# A nanobody against a Bdellovibrionales HPt domain-containing protein

The starting design was a 116-residue nanobody modelled on a mostly helical surface of an HPt domain-containing protein from Bdellovibrionales.

Target sequence: MSIDKEIVEDFVSESKTLIEELIDLLESIEGDFSRVHELADYGNNVDRIMGGAKNLALMADGDHALHMISDYAALCKAVGYKASQIKNNEGFFDVCVALLLDATETLEVLLQHIHDPAAKLRQTIPEAFIERLRWVSQQFSDEYSMSVGTGQTESKKMAQSEIDDLLKKLGL

Starting design: QLQLVESGGGLVQAGGSLRLSCTASGSTSLMGWFRQGPGKEREFVAVIRISTGKTYYVDSVKGRFTISRDNAKNTLYLQMNSLKSEDTAVYYCAAFELFGFDELYWGKGTRVTVSS

Computed backbone of the complex, before any changes:
Amino acid sequence: MSIDKEIVEDFVSESKTLIEELIDLLESIEGDFSRVHELADYGNNVDRIMGGAKNLALMADGDHALHMISDYAALCKAVGYKASQIKNNEGFFDVCVALLLDATETLEVLLQHIHDPAAKLRQTIPEAFIERLRWVSQQFSDEYSMSVGTGQTESKKMAQSEIDDLLKKLGL
Amino acid sequence: QLQLVESGGGLVQAGGSLRLSCTASGSTSLMGWFRQGPGKEREFVAVIRISTGKTYYVDSVKGRFTISRDNAKNTLYLQMNSLKSEDTAVYYCAAFELFGFDELYWGKGTRVTVSS
Repeated sequence: MSIDKEIVEDFVSESKTLIEELIDLLESIEGDFSRVHELADYGNNVDRIMGGAKNLALMADGDHALHMISDYAALCKAVGYKASQIKNNEGFFDVCVALLLDATETLEVLLQHIHDPAAKLRQTIPEAFIERLRWVSQQFSDEYSMSVGTGQTESKKMAQSEIDDLLKKLGL
Repeated sequence: QLQLVESGGGLVQAGGSLRLSCTASGSTSLMGWFRQGPGKEREFVAVIRISTGKTYYVDSVKGRFTISRDNAKNTLYLQMNSLKSEDTAVYYCAAFELFGFDELYWGKGTRVTVSS
């Protein structure tokens, strides 16, 4: 069973507008830690691409690019939401915004290759980007560990677990 | 909460025809039909994009099945012609968005049995 290429191409075409909006948001807050909470808005907006890809994947084979794109968009969402909670660390905020910009441009590239097999799409993700993503993910985990003695909530712990699970699903 | 109610299933001989109906309490950008045969996973059959009327079919039913919608009644149809034994399944009406949150609605299903 294969999904009709036309509806997939419609999804990609309409996603271009959302990608531009996500990049515009990130660029507008770059360097401005007072707007760190707006990274949750990034997460909410990228969720629209994630949801669309997930729903279309219902009509596709299990190794279709849509499955990987949905998981990748979920990762972008989780990182954005987690980064929106950064406190008193402007340098880390700057790193996260730069990472999300690269991640969002990567999402655009993945969408352009949507007709390629999922394994081939994995190869388009630069190793340097993967190293930065792992480092950022570890910093969220370290922040959680350091915050445990200060009364960190279960929601922060659950958000880090979600990131770790998504990295594993993507083979990252 | 969107509700979907299917009807029109039954027993039919190979080569025969059957029309399924799905009455919906609302609308989404995509509405369609999936099916689940004995011991198989649920599979895509046909979908219509509500805003454009454009239709999409799995290869195995192209030329035999026709999806359509009555906007006034908010009712989705699947006309199934030249039925084969491999079309035997529970048919589910589905509604979901092309963009947006992960919202997916299913009916309870209607059984179609094709005998030879």

Numbering is sequential along each chain and follows no antibody scheme. All structures and binding changes were computed predictions, not measurements.

The binder's Phe34, Phe44, Val47, Phe96 and Leu104 covered the target's Leu58 and Met59, while its Leu30, Tyr56 and Leu98 surrounded target Ile7. Binder Arg49 and Lys54 formed salt bridges with target Asp10 and Glu6, respectively. The binder's long loop, from Phe96 to Leu104, also reached target Phe11, Glu14, Asp47 and Asn55.

## The long loop near target Phe11 and Asn55

Step 1. With F99Y and E103D, the predicted association with the target seemed to hold, and the starting design was retained. Tyr99 kept phenylalanine's contacts with target Phe11 and Glu14 but lost Ser15. Either acidic residue at 103 only grazed target Asn55.

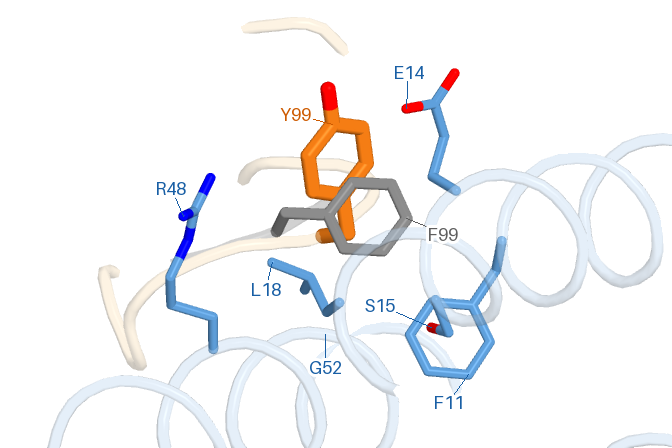
F99Y near target Phe11, Glu14 and Ser15, with the old side chain gray, the new one orange and target residues blue. Each close-up shows one of several predicted models, with close polar atoms joined by dashes; the text goes by what most predictions agree on, which may be fewer bonds.

Step 2. F99Y paired with L104F weakened the predicted interaction. Leu104 had rested against target Leu58, but the variant could not be placed reliably. Since tyrosine had been tolerated in step 1, the bulkier ring at 104 was the likelier cause.

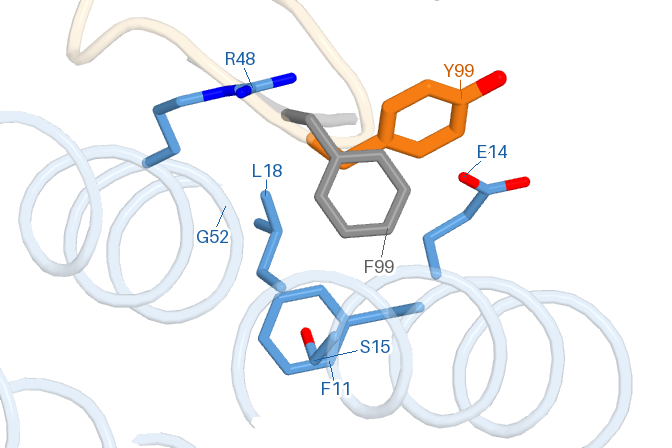
F99Y among target Phe11, Glu14, Ser15 and Arg48.

Step 3. What G100M and L104I produced was weaker predicted binding, with no dependable structure. Gly100 had lain near target Arg48, Gly51 and Gly52, where methionine may have lacked room, although the branching of Ile104 could also have mattered.

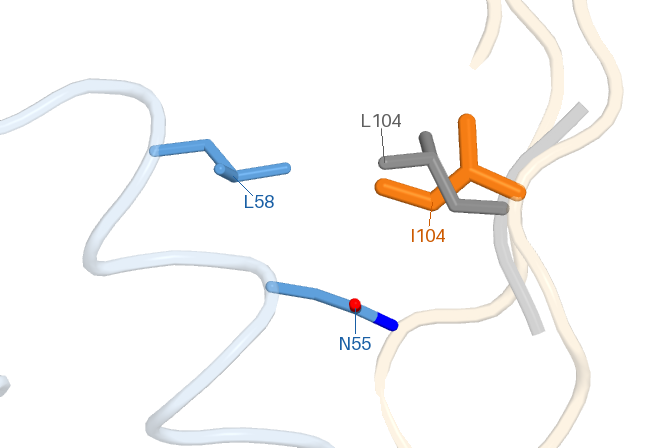
L104I beside target Asn55 and Leu58.

Step 4. Relative to the starting design, F99V and E103S made the predicted interaction stronger, and both were carried forward. The compact Val99 kept target Phe11 and Glu14 and exchanged Ser15 for Arg48, while Ser103 stayed peripheral. Binder Leu98 gained target Asp10 and Phe11, although the backbone of Glu97 lost its hydrogen bond to target Asn55. The loop may have settled better, but neither replacement could be credited alone.

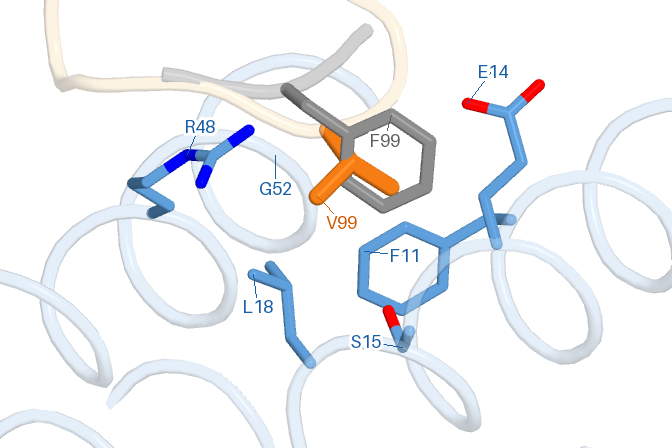
F99V among target Phe11, Glu14, Ser15 and Arg48.

Step 5. With L104Q, the modelled association improved, and the replacement was kept. Leucine had by then only skimmed target Asn55 and Leu58, whereas glutamine lay against Leu58 and hydrogen-bonded to Asn55. The backbones of binder Glu97 and Phe101 also gained bonds to Asn55, suggesting that the new amide helped organize the loop around it.

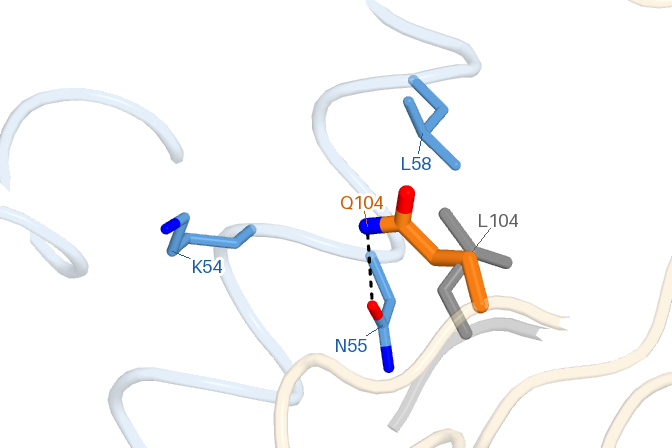
L104Q beside target Lys54, Asn55 and Leu58.

## The middle of the loop, from target Asp10 to Leu56

Step 6. L98P with V99F greatly weakened the predicted interaction and left the binder's placement uncertain. Leu98 had contacted target Asp10, Phe11 and Leu56, with Val99 alongside it on Phe11, so both replacements altered the same patch.

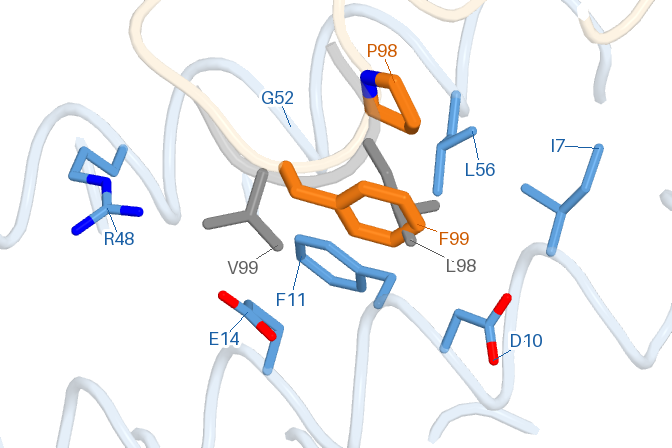
L98P and V99F near target Asp10, Phe11, Glu14 and Leu56.

Step 7. L98P and F101A produced far weaker predicted binding, again without a reliable structure. Alanine removed the ring that had met target Asp47, but the proline shared with step 6 was the stronger suspect.

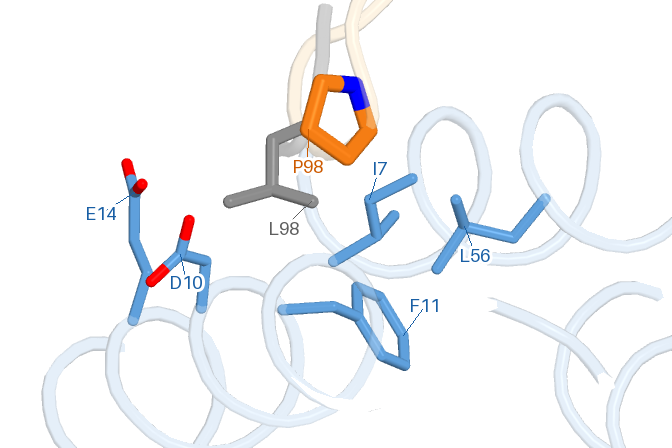
L98P near target Ile7, Asp10, Phe11 and Leu56.

Step 8. Relative to the best design so far, L98P alone made the predicted interaction far weaker, so it needed no second replacement to do harm. No trustworthy complex emerged. Proline has less reach than leucine and restricts the backbone, and either property could have spoiled the fit against target Phe11 and Leu56.

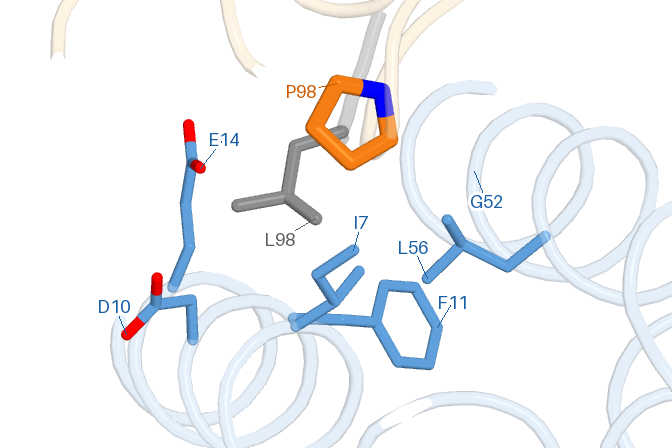
L98P with target Phe11, Gly52 and Leu56.

Step 9. With V99Y and Q104L, the predicted association deteriorated sharply, and the binder could not be positioned with confidence. Leucine could not supply glutamine's hydrogen bond to target Asn55, and tyrosine returned a large ring to the position facing target Phe11. Their effects were not separated.

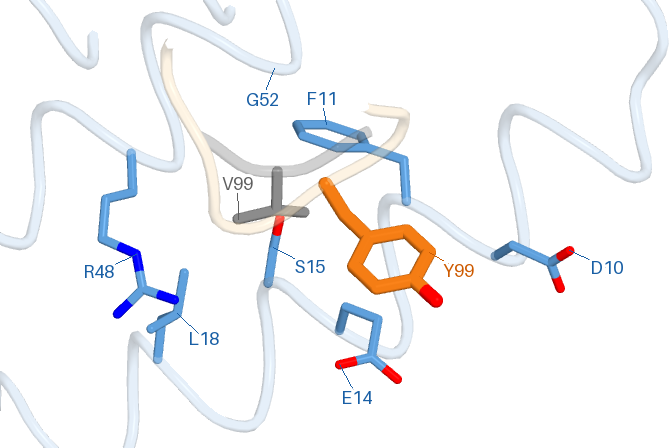
V99Y among target Phe11, Glu14 and Arg48.

Step 10. V99F with F101A weakened the modelled interaction. Phe99 kept valine's partners and added target Ser15. Ala101, however, only brushed target Asp47 and lacked the earlier backbone bond to Asn55. Binder Leu98 also lost target Asp10, so the larger residue at 99 may have displaced its neighbours.

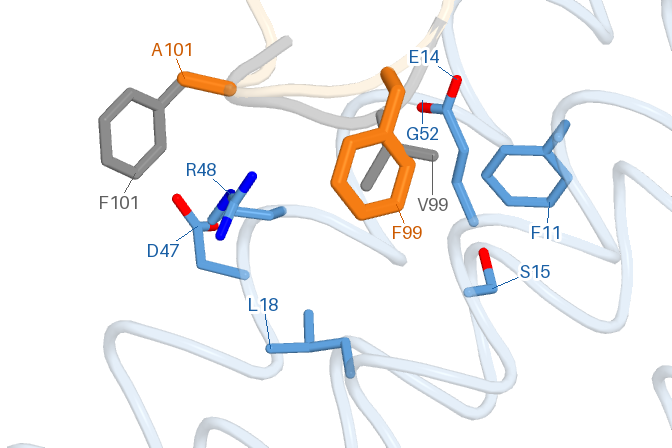
V99F and F101A near target Phe11, Ser15, Asp47 and Arg48.

## Around target Ile7, Gly51 and Lys54

Step 11. What L30I and D102Q produced was weaker predicted binding. Ile30 scarcely reached target Ile7, against which leucine had rested. The neutral Gln102 still touched target Lys54 but lost aspartate's salt bridge to it and the contact with Gly51. Either site could have been responsible.

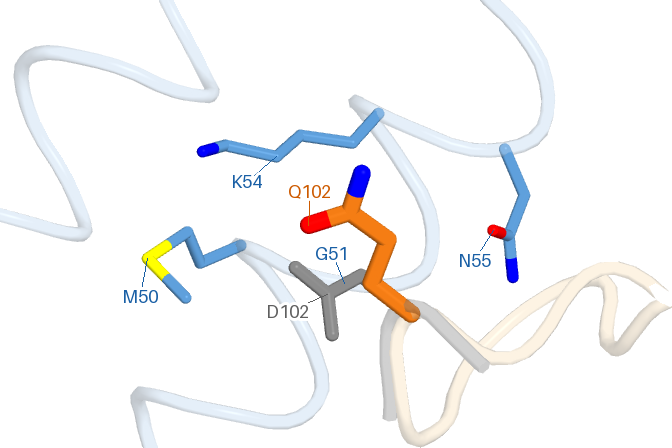
D102Q beside target Gly51, Lys54 and Asn55.

Step 12. Compared with the best design so far, L30Y made the predicted interaction much weaker. The space beside target Ile7 may have been too tight for tyrosine's ring, though there was no reliable structure to confirm this.

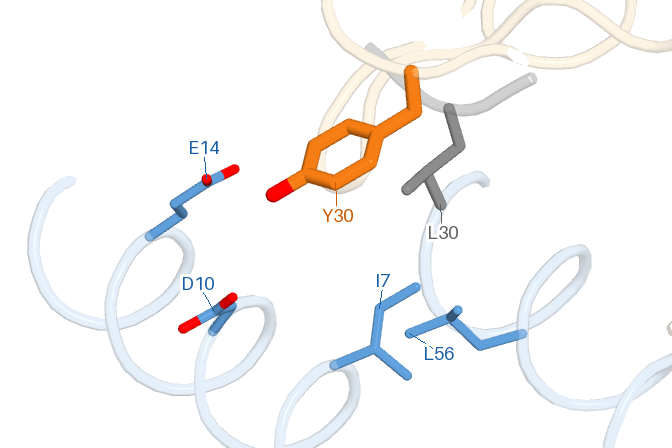
L30Y near target Ile7, Asp10 and Leu56.

Step 13. With F101A and D102S, the predicted association improved, and both were carried forward. Ala101 gave up target Asp47 but, unlike in step 10, kept its backbone bond to Asn55. Ser102 stayed against target Gly51 without the salt bridge to target Lys54, and binder Phe96 gained target Leu58. Together, the smaller side chains may have let the loop sit more comfortably on the helix.

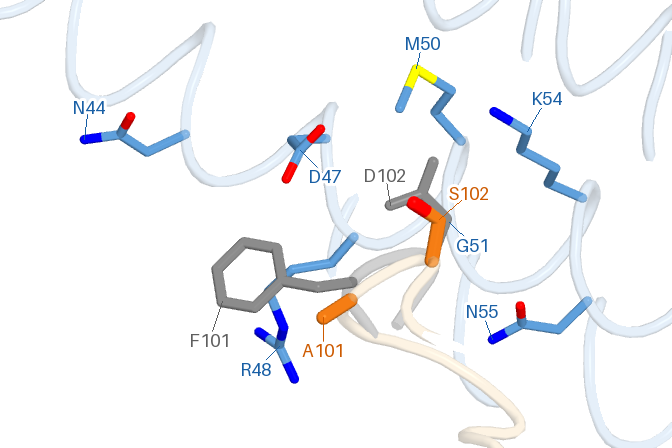
F101A and D102S near target Asp47, Gly51, Lys54 and Asn55.

## Target Asn55 to Met59 and the N-terminal region

Step 14. Y56W with Q104M greatly weakened the predicted interaction. Trp56 hydrogen-bonded to target Asp4 but lost tyrosine's bond to Asp10 and contact with Glu6. Met104 touched target Asn55 and Leu58 without glutamine's hydrogen bond, and the backbone bonds from binder Glu97 and Ala101 to Asn55 disappeared too.

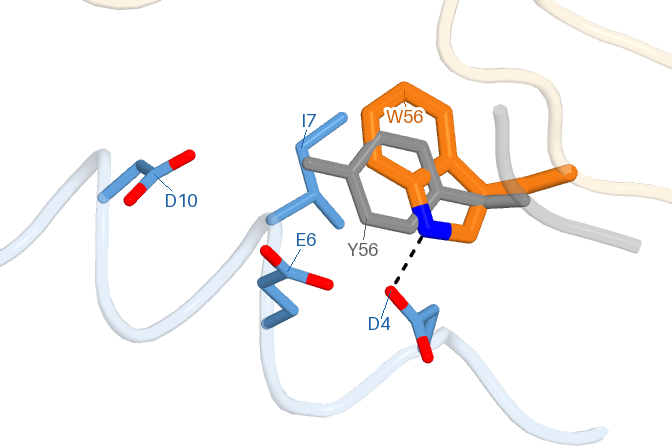
Y56W beside target Asp4, Glu6, Ile7 and Asp10.

Step 15. S102D and Q104L produced weaker predicted binding. Where serine had met target Gly51, Asp102 brought a negative charge close to target Asp47, probably causing repulsion. Leu104 made only faint contact, and the bonds from binder positions 97, 101 and 104 to target Asn55 were again lost.

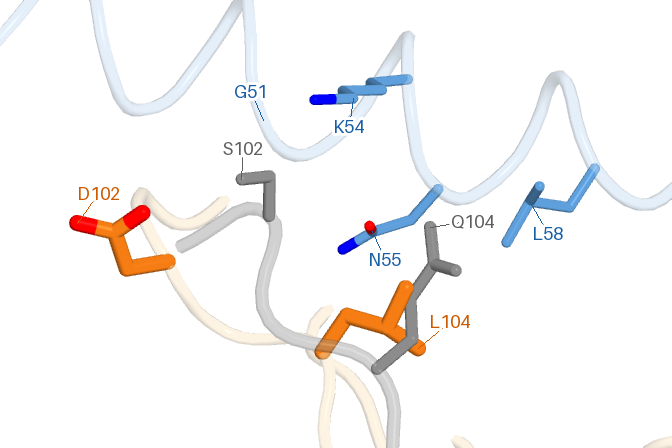
S102D and Q104L near target Gly51, Lys54, Asn55 and Leu58.

Step 16. Relative to the best design so far, F96I and S103Y made the predicted interaction far weaker. Ile96 kept target Asn55 but lost Leu58 and Met59, while position 103 remained marginal. The missing hydrophobic coverage at 96 was the likelier explanation.

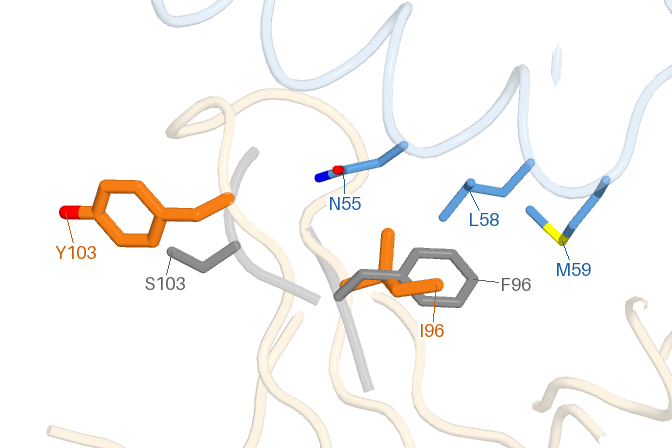
F96I and S103Y near target Asn55, Leu58 and Met59.

Step 17. With F96R and V99Y, the predicted association deteriorated severely, leaving no dependable placement. Arginine's charge would have been poorly suited to target Leu58 and Met59, which Phe96 had covered, but the bulk of Tyr99 may have contributed.

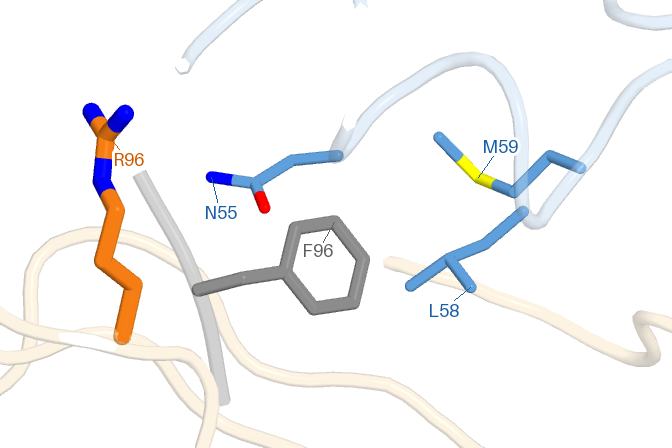
F96R near target Asn55, Leu58 and Met59, with the variant laid onto the earlier design's pose.

Step 18. L98P, now made in the design from step 13, again greatly weakened the predicted interaction, this time with an interpretable structure. Pro98 kept target Leu56 but lost Asp10 and Phe11. Binder Arg49 lost a salt bridge to target Glu14, and Val99 lost target Arg48, suggesting a disturbance beyond the proline itself.

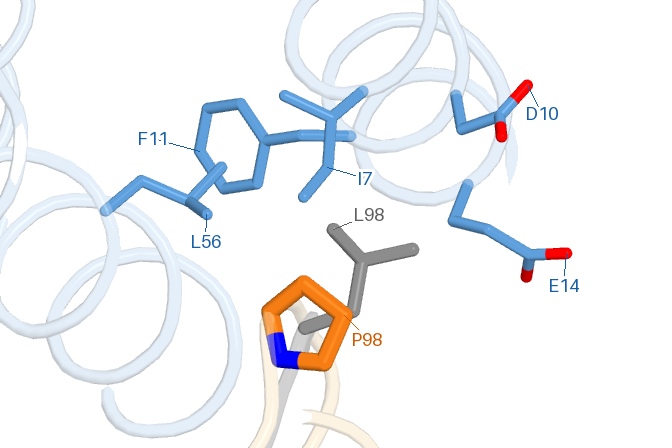
L98P among target Asp10, Phe11, Glu14 and Leu56.

## The whole interface

The best design overall came from step 13. It carried F99V, F101A, D102S, E103S and L104Q, and was predicted to bind far better than the start, with a confidently modelled interface.

Final design: QLQLVESGGGLVQAGGSLRLSCTASGSTSLMGWFRQGPGKEREFVAVIRISTGKTYYVDSVKGRFTISRDNAKNTLYLQMNSLKSEDTAVYYCAAFELVGASSQYWGKGTRVTVSS

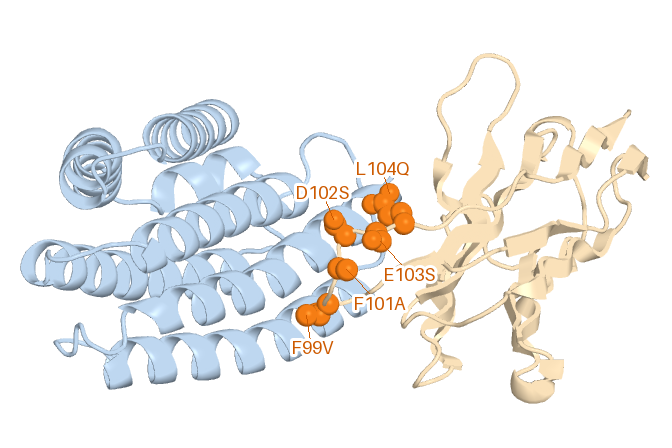
The final complex, with the target pale blue, the binder pale orange and side chains that differ from the start as orange spheres.

The predictions favored a binder with hydrophobic anchors: an aromatic Phe96 over target Leu58 and Met59, Leu98 against target Phe11 and Leu56, and Leu30 beside target Ile7. They also favored hydrogen bonds to target Asn55, from the Gln104 amide and the backbone at 97 and 101. Binder Arg49, Lys54 and Tyr56 supplied polar partners for the target's acidic Glu6, Asp10 and Glu14.

Small residues were preferred from 99 to 103, including Gly100, whose backbone bonded to target Arg48 and Gly52, although this evidence came from paired replacements. The clearest things to avoid were proline at 98, tyrosine at 30 and a nonpolar residue in place of Gln104. Less directly, the predictions argued against losing the ring at 96, tryptophan at 56, and a negative charge close to target Asp47.